Researcher: The target is a DUF4388 domain-containing protein from Chloroflexota: MSDSPHNDPQVERLKTLMGRLQNGHLRITGLFPEERLYKSLAVFGDDAGAMFMLIGEHDGAYAIFEASQYNEWSFHSGHSSLEGALNEMRDFRLKRIS

The starting antibody Fv, numbered sequentially along each chain, is: VH: QVQLQESGPGLVKPSETLSLTCTVSGFTGTYYYWHWVRQAPGKGLEWLGVINSFGATHYNTPFTSRLTISVDTSKNQFSLKLSSVTAADTAVYYCARYSNRESMHWGQGTLVTVSS VL: EIVLTQSPDFQSVTPKEKVTITCRASQSILIGLHWYQQKPDQSPKLLIKHATTLESGIPSRFSGSGSGTDFTLTINSLEAEDAATYYCQQSFEWPYTFGQGTKLEIK

Modeller: Every structure and binding outcome here comes from computation rather than measurement.

Researcher: What does heavy-chain Ala56Glu do? The alanine rests against target Asp91.

Modeller: It is predicted to be neutral, so the starting design remains our reference. The glutamate forms a salt bridge with target Arg93 but sits beside the negative Asp91, so attraction and repulsion may cancel.

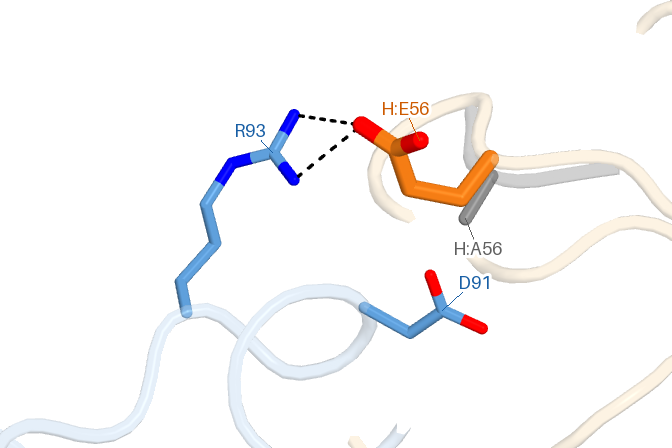
Heavy-chain Ala56Glu beside target Asp91 and Arg93, with the old side chain gray, the new one orange and target residues blue. These views use one predicted model apiece and draw its polar contacts as dashes; the text follows the consensus of the predictions, so the two can differ.

Researcher: What about heavy-chain Gly29Ser/Met104Trp with light-chain Glu55Gln? None of the original residues keeps contact with the target.

Modeller: Computed binding goes up sharply, and this becomes the reference. The new residues also lack lasting contacts, but heavy-chain Tyr33 gains a hydrogen bond to target Glu88, while heavy-chain Asn52 and Asn100 settle against target Phe92 and Glu66, respectively. The loops may be repositioned indirectly, though no single mutation can take credit.

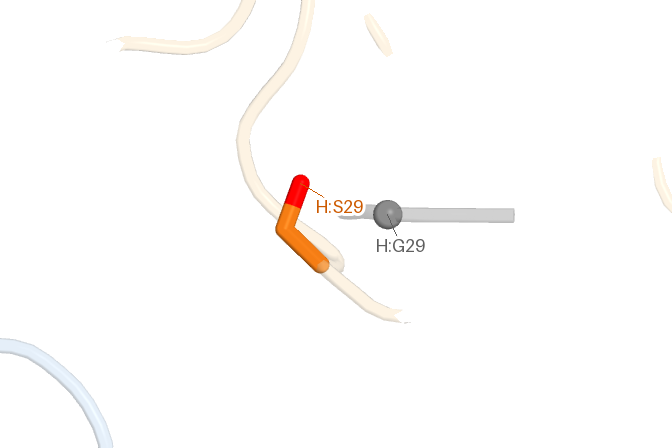
Heavy-chain Gly29Ser, with no target residue near enough to draw.

Researcher: Next is heavy-chain Asn52Met/Arg101Ile with light-chain Phe92Ser. Asn52 hydrogen-bonds to the target's Asp91 backbone and touches its Phe92, Arg101 grazes target Glu66 and Gln69, and light-chain Phe92 covers target Gly78, His79 and Ser80.

Modeller: This ranks far lower than the reference. No reliable binding arrangement emerges, so contacts cannot tell us which mutation is responsible.

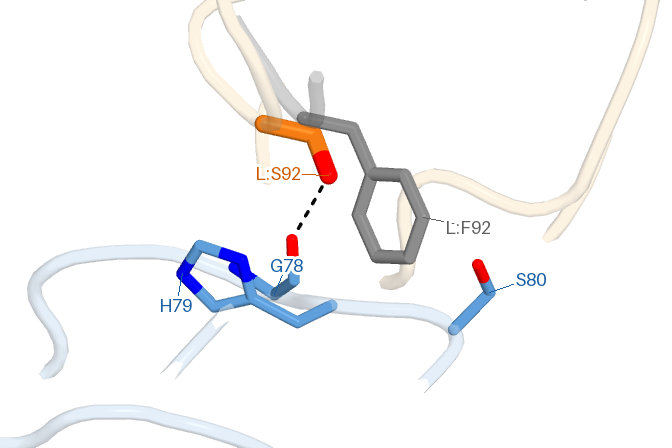
Light-chain Phe92Ser with target Gly78, His79 and Ser80.

Researcher: And heavy-chain Tyr33Val? The tyrosine lies against target His76, Glu88 and Phe92, hydrogen-bonding to Glu88.

Modeller: Predicted affinity decreases greatly. Valine reaches only target Phe92, and the packing recently gained by heavy-chain Asn52 and Asn100 disappears. A short side chain without a hydroxyl probably cannot span this patch.

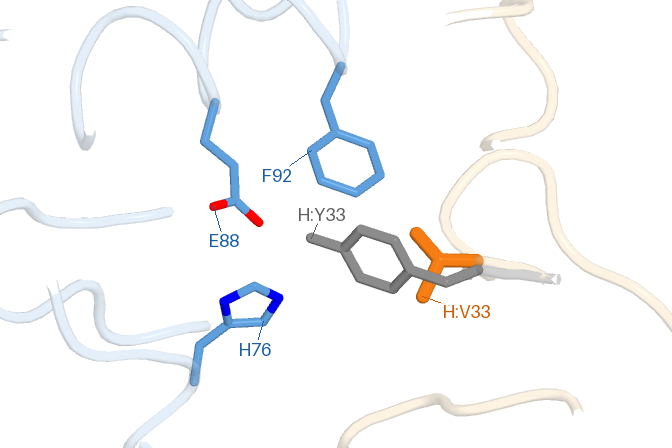
Heavy-chain Tyr33Val with target His76, Glu88 and Phe92.

Researcher: How does light-chain Phe92Tyr fare, where the ring covers target Gly78, His79 and Ser80?

Modeller: It ranks about level, and the reference stays. Tyrosine keeps that packing and adds hydrogen bonds to the backbone of target His79 and Ser80. These may only repay the cost of taking polar groups out of water.

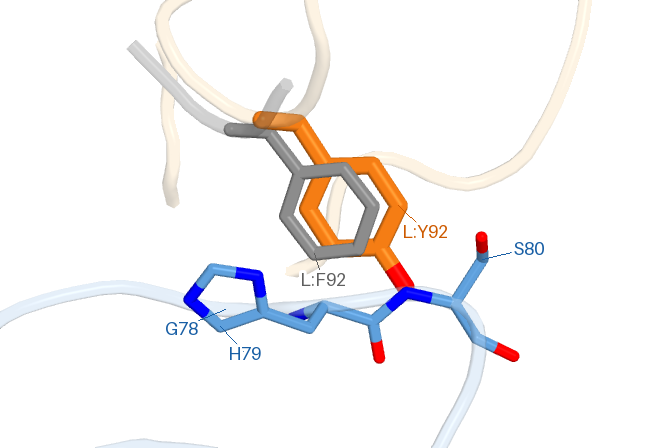
Light-chain Phe92Tyr with target Gly78, His79 and Ser80.

Researcher: What happens with heavy-chain Asn52Tyr? The asparagine bonds to the target's Asp91 backbone and touches its Phe92.

Modeller: The predicted effect is strongly negative. Tyrosine trades that backbone bond for one to target Glu88. Other hydrogen bonds appear, but the antibody loses contacts with target Leu94, Ser80 and the Phe75 backbone. The larger ring seems to disturb the fit across the interface.

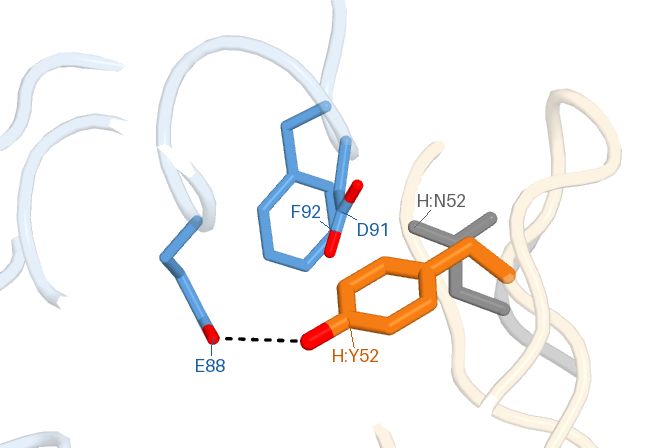
Heavy-chain Asn52Tyr with target Glu88, Asp91 and Phe92.

Researcher: And heavy-chain Ala56Tyr, at the alanine touching target Asp91?

Modeller: Computed binding goes down. Tyrosine still touches Asp91, but heavy-chain His58 loses its hydrogen bond to that residue. Since glutamate is tolerated here, the ring's bulk is a plausible cause.

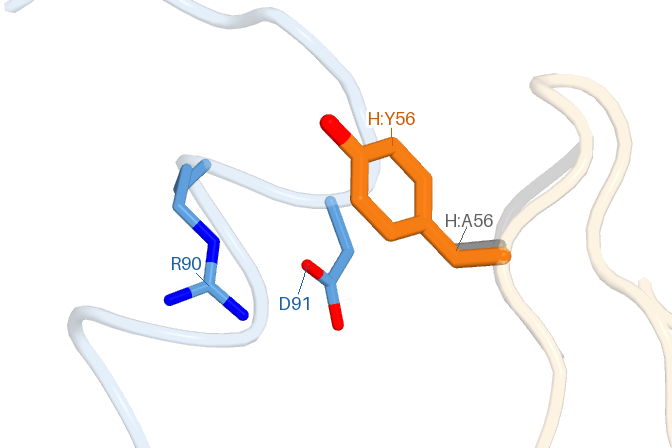
Heavy-chain Ala56Tyr with target Arg90 and Asp91.

Researcher: The next step combines heavy-chain Tyr31Arg/Tyr33Ile with light-chain Ile31Leu. Tyr31 hydrogen-bonds to the target's Asp46 and lies against its Met51, Phe92 and Leu94. Tyr33 meets target His76, Glu88 and Phe92, and Ile31 meets target Leu31, Phe32 and Phe75.

Modeller: It is predicted to be severely deleterious. The antibody's placement is too uncertain to assign contacts. Losing Tyr33 probably contributes, given the valine result.

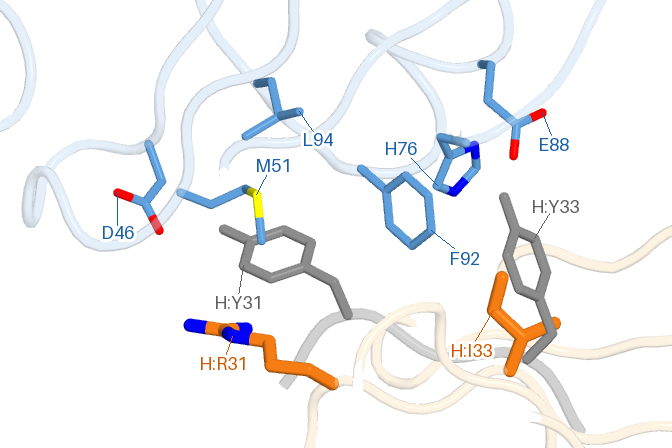
Heavy-chain Tyr31Arg/Tyr33Ile overlaid on the reference pose, with target Asp46, Met51, His76, Glu88, Phe92 and Leu94.

Researcher: What about heavy-chain Tyr32Phe? This tyrosine only brushes target Phe92.

Modeller: Predicted affinity is essentially unchanged, so the reference keeps tyrosine. Phenylalanine makes the same glancing contact, suggesting that the hydroxyl contributes little.

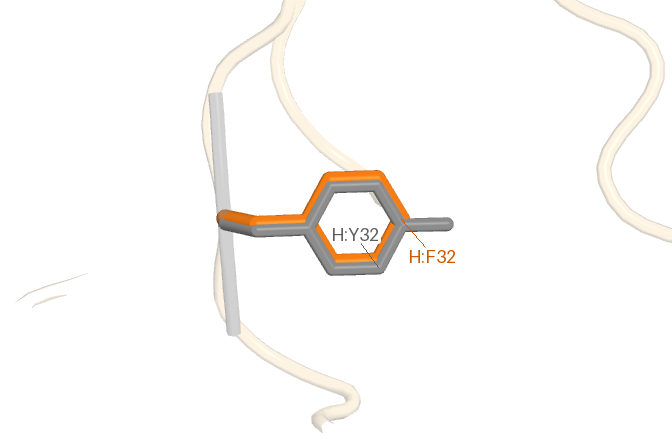
Heavy-chain Tyr32Phe, with no target residue within drawing range.

Researcher: Now take heavy-chain Tyr31Phe/Asn100His with light-chain His50Met. Tyr31 bonds to target Asp46 beside the hydrophobic patch. Asn100 touches the target's Glu66 and His76 and bonds to its Phe75 backbone, while His50 leans on that same Phe75.

Modeller: The combination ranks lower. Phe31 gains target Ala50 but loses the Asp46 hydrogen bond and Leu94 contact. His100 only skims target Phe75 and His76, while Met50 retains Phe75. Lost hydrogen bonds may explain the drop, but the mutations are not separated.

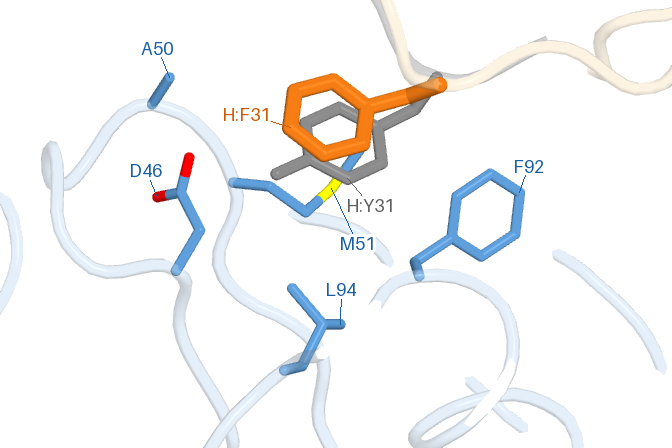
Heavy-chain Tyr31Phe with target Asp46, Ala50, Met51, Phe92 and Leu94.

Researcher: And heavy-chain Tyr31Ile/Asn52Leu/Phe54Lys? The original residues all touch target Phe92 and hydrogen-bond to target Asp46, Asp91 and Arg93, respectively.

Modeller: Computed binding goes down steeply. The replacements still reach Phe92, but those hydrogen bonds vanish, and heavy-chain Asn100 leaves target His76. Merely touching this patch appears insufficient.

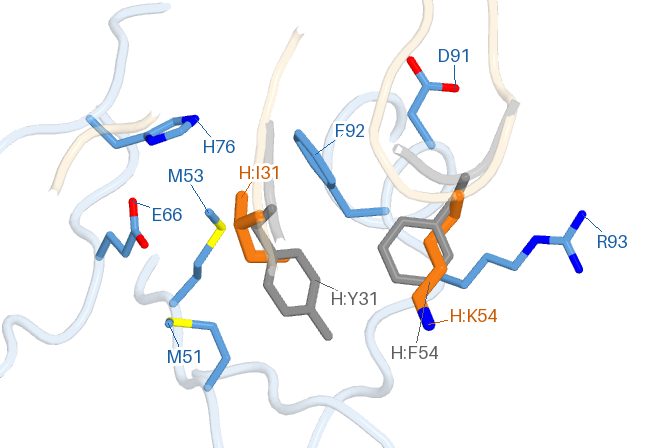
Heavy-chain Tyr31Ile/Phe54Lys with target residues including Met51, Asp91, Phe92 and Arg93.

Researcher: What of heavy-chain Tyr33Pro/Asn52Asp with light-chain Leu30Ile? Tyr33 and Asn52 bond to target Glu88 and Asp91, respectively, and Leu30 rests on target Phe75.

Modeller: The predicted effect is very negative, with no dependable model of the complex. Proline might distort the loop and aspartate might repel target Asp91, but both ideas are conjecture.

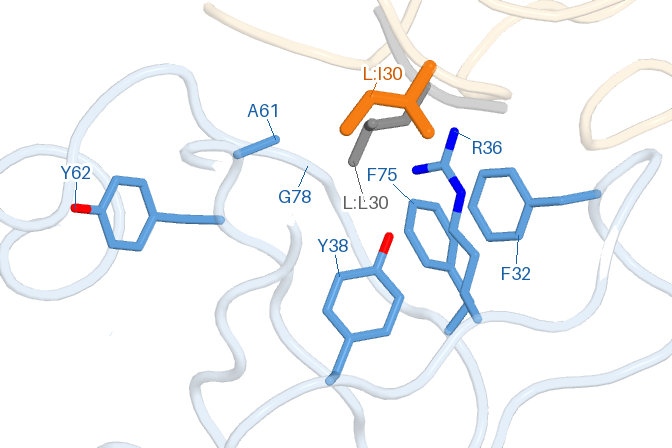
Light-chain Leu30Ile overlaid on the reference pose, with target residues including Phe32, Tyr38 and Phe75.

Researcher: How about heavy-chain Phe54Ile alone? The phenylalanine lies against target Phe92 and Arg93, and its backbone hydrogen-bonds to Arg93.

Modeller: Predicted affinity decreases. Isoleucine keeps those neighbours but loses the backbone bond, although heavy-chain Tyr33 gains a bond to target His76. The flat ring may position the loop better against Arg93.

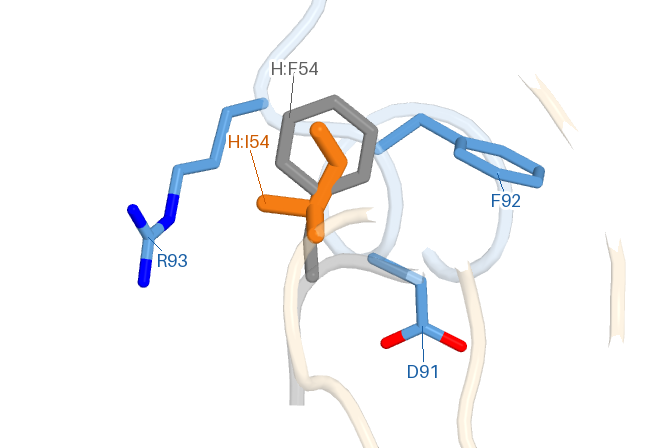
Heavy-chain Phe54Ile with target Asp91, Phe92 and Arg93.

Researcher: And heavy-chain Trp34Asp? The tryptophan has no persistent target contact.

Modeller: It is predicted to be beneficial and joins the reference. Aspartate has no persistent contact either, and heavy-chain Asn100 stops touching target Glu66. The contacts do not explain the gain.

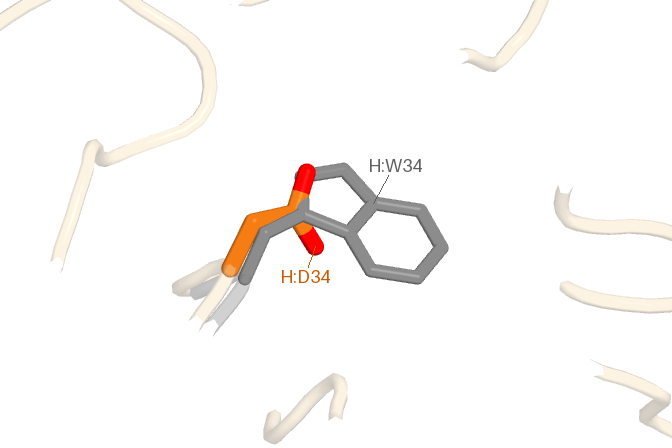
Heavy-chain Trp34Asp, with no target residue close enough to show.

Researcher: Next comes heavy-chain Tyr31Arg/Ala56Ser with light-chain Thr52Asn. Tyr31 meets target Asp46, Met51, Phe92 and Leu94, Ala56 touches target Asp91, and Thr52 has no regular partner.

Modeller: This ranks much lower than the new reference. Arg31 forms a salt bridge with target Asp46 but gives up Met51 and Leu94. Ser56 bonds to the target's Asp91 backbone, light-chain Asn52 stays unengaged, and heavy-chain Asn100 loses its bond to target Phe75. The new polar contacts probably cannot offset these losses.

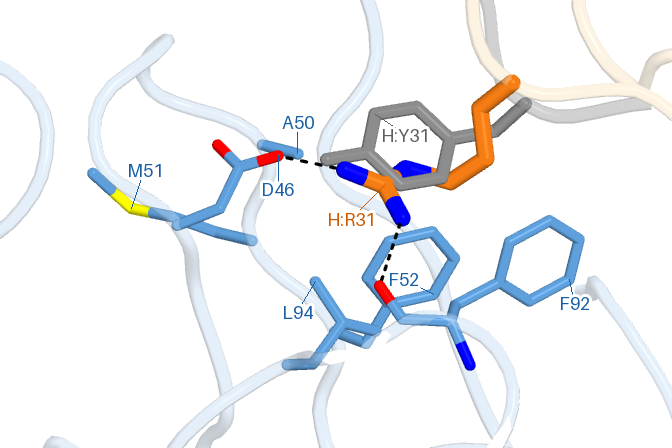
Heavy-chain Tyr31Arg with target residues including Asp46, Met51, Phe92 and Leu94.

Researcher: What about heavy-chain Ser53Trp/Arg101Val with light-chain His50Thr? Ser53 grazes target Phe92, Arg101 now sits near the similarly charged target Arg13, and His50 touches target Phe75.

Modeller: Predicted affinity decreases sharply. Trp53 finds no stable partner, Val101 touches target Gln69, and Thr50 retains target Phe75. The antibody shifts, and despite some new contacts, heavy-chain Tyr31 loses target Phe92 and Leu94, while heavy-chain Tyr33 loses its bond to target Glu88. That displacement may outweigh any relief of charge repulsion.

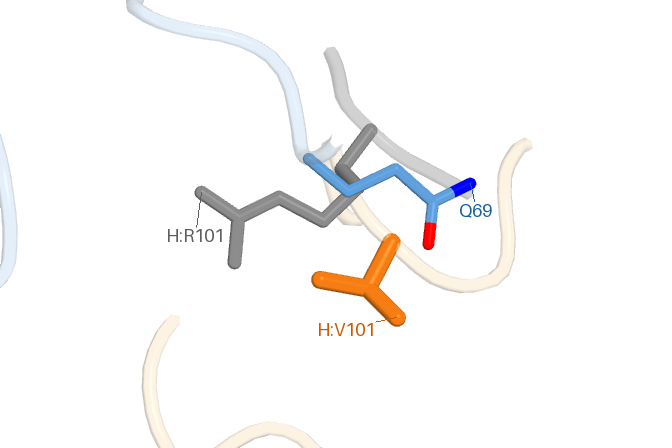
Heavy-chain Arg101Val with target Gln69, the reference antibody overlaid on the new pose.

Researcher: Which design is best overall?

Modeller: The one carrying heavy-chain Gly29Ser/Trp34Asp/Met104Trp and light-chain Glu55Gln ranks far higher than the start and has a confidently predicted interface: VH: QVQLQESGPGLVKPSETLSLTCTVSGFTSTYYYDHWVRQAPGKGLEWLGVINSFGATHYNTPFTSRLTISVDTSKNQFSLKLSSVTAADTAVYYCARYSNRESWHWGQGTLVTVSS VL: EIVLTQSPDFQSVTPKEKVTITCRASQSILIGLHWYQQKPDQSPKLLIKHATTLQSGIPSRFSGSGSGTDFTLTINSLEAEDAATYYCQQSFEWPYTFGQGTKLEIK

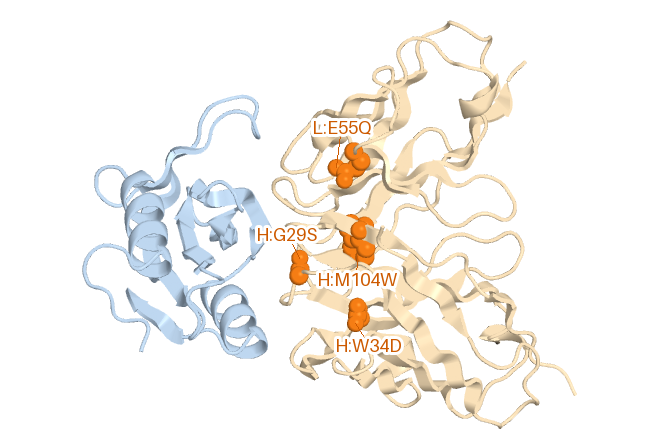
The final complex, with the target pale blue, the antibody pale orange and side chains that differ from the start as orange spheres.

Researcher: What does this target want from a binder?

Modeller: The predictions favor heavy-chain residues that surround target Phe92 while hydrogen-bonding nearby. Single mutations support tyrosine at 33, reaching target Glu88, compact asparagine at 52, bonding to the target's Asp91 backbone, and phenylalanine at 54, against target Arg93. Heavy-chain Tyr31, linking target Asp46 to the hydrophobic patch, and heavy-chain Asn100, bonding to target Ser74 and Phe75, also look preferred, though they change only in combinations.

On the light chain, Leu30, Ile31 and His50 supply packing around target Phe75, and either phenylalanine or tyrosine suits position 92.

The predictions disfavor bulky rings at heavy-chain 52 and 56 and branched aliphatic replacements at heavy-chain 33 and 54. An added salt bridge or hydrogen bond does not ensure improvement. The computed gains here come from positions outside direct contact, with the contacting side chains preserved.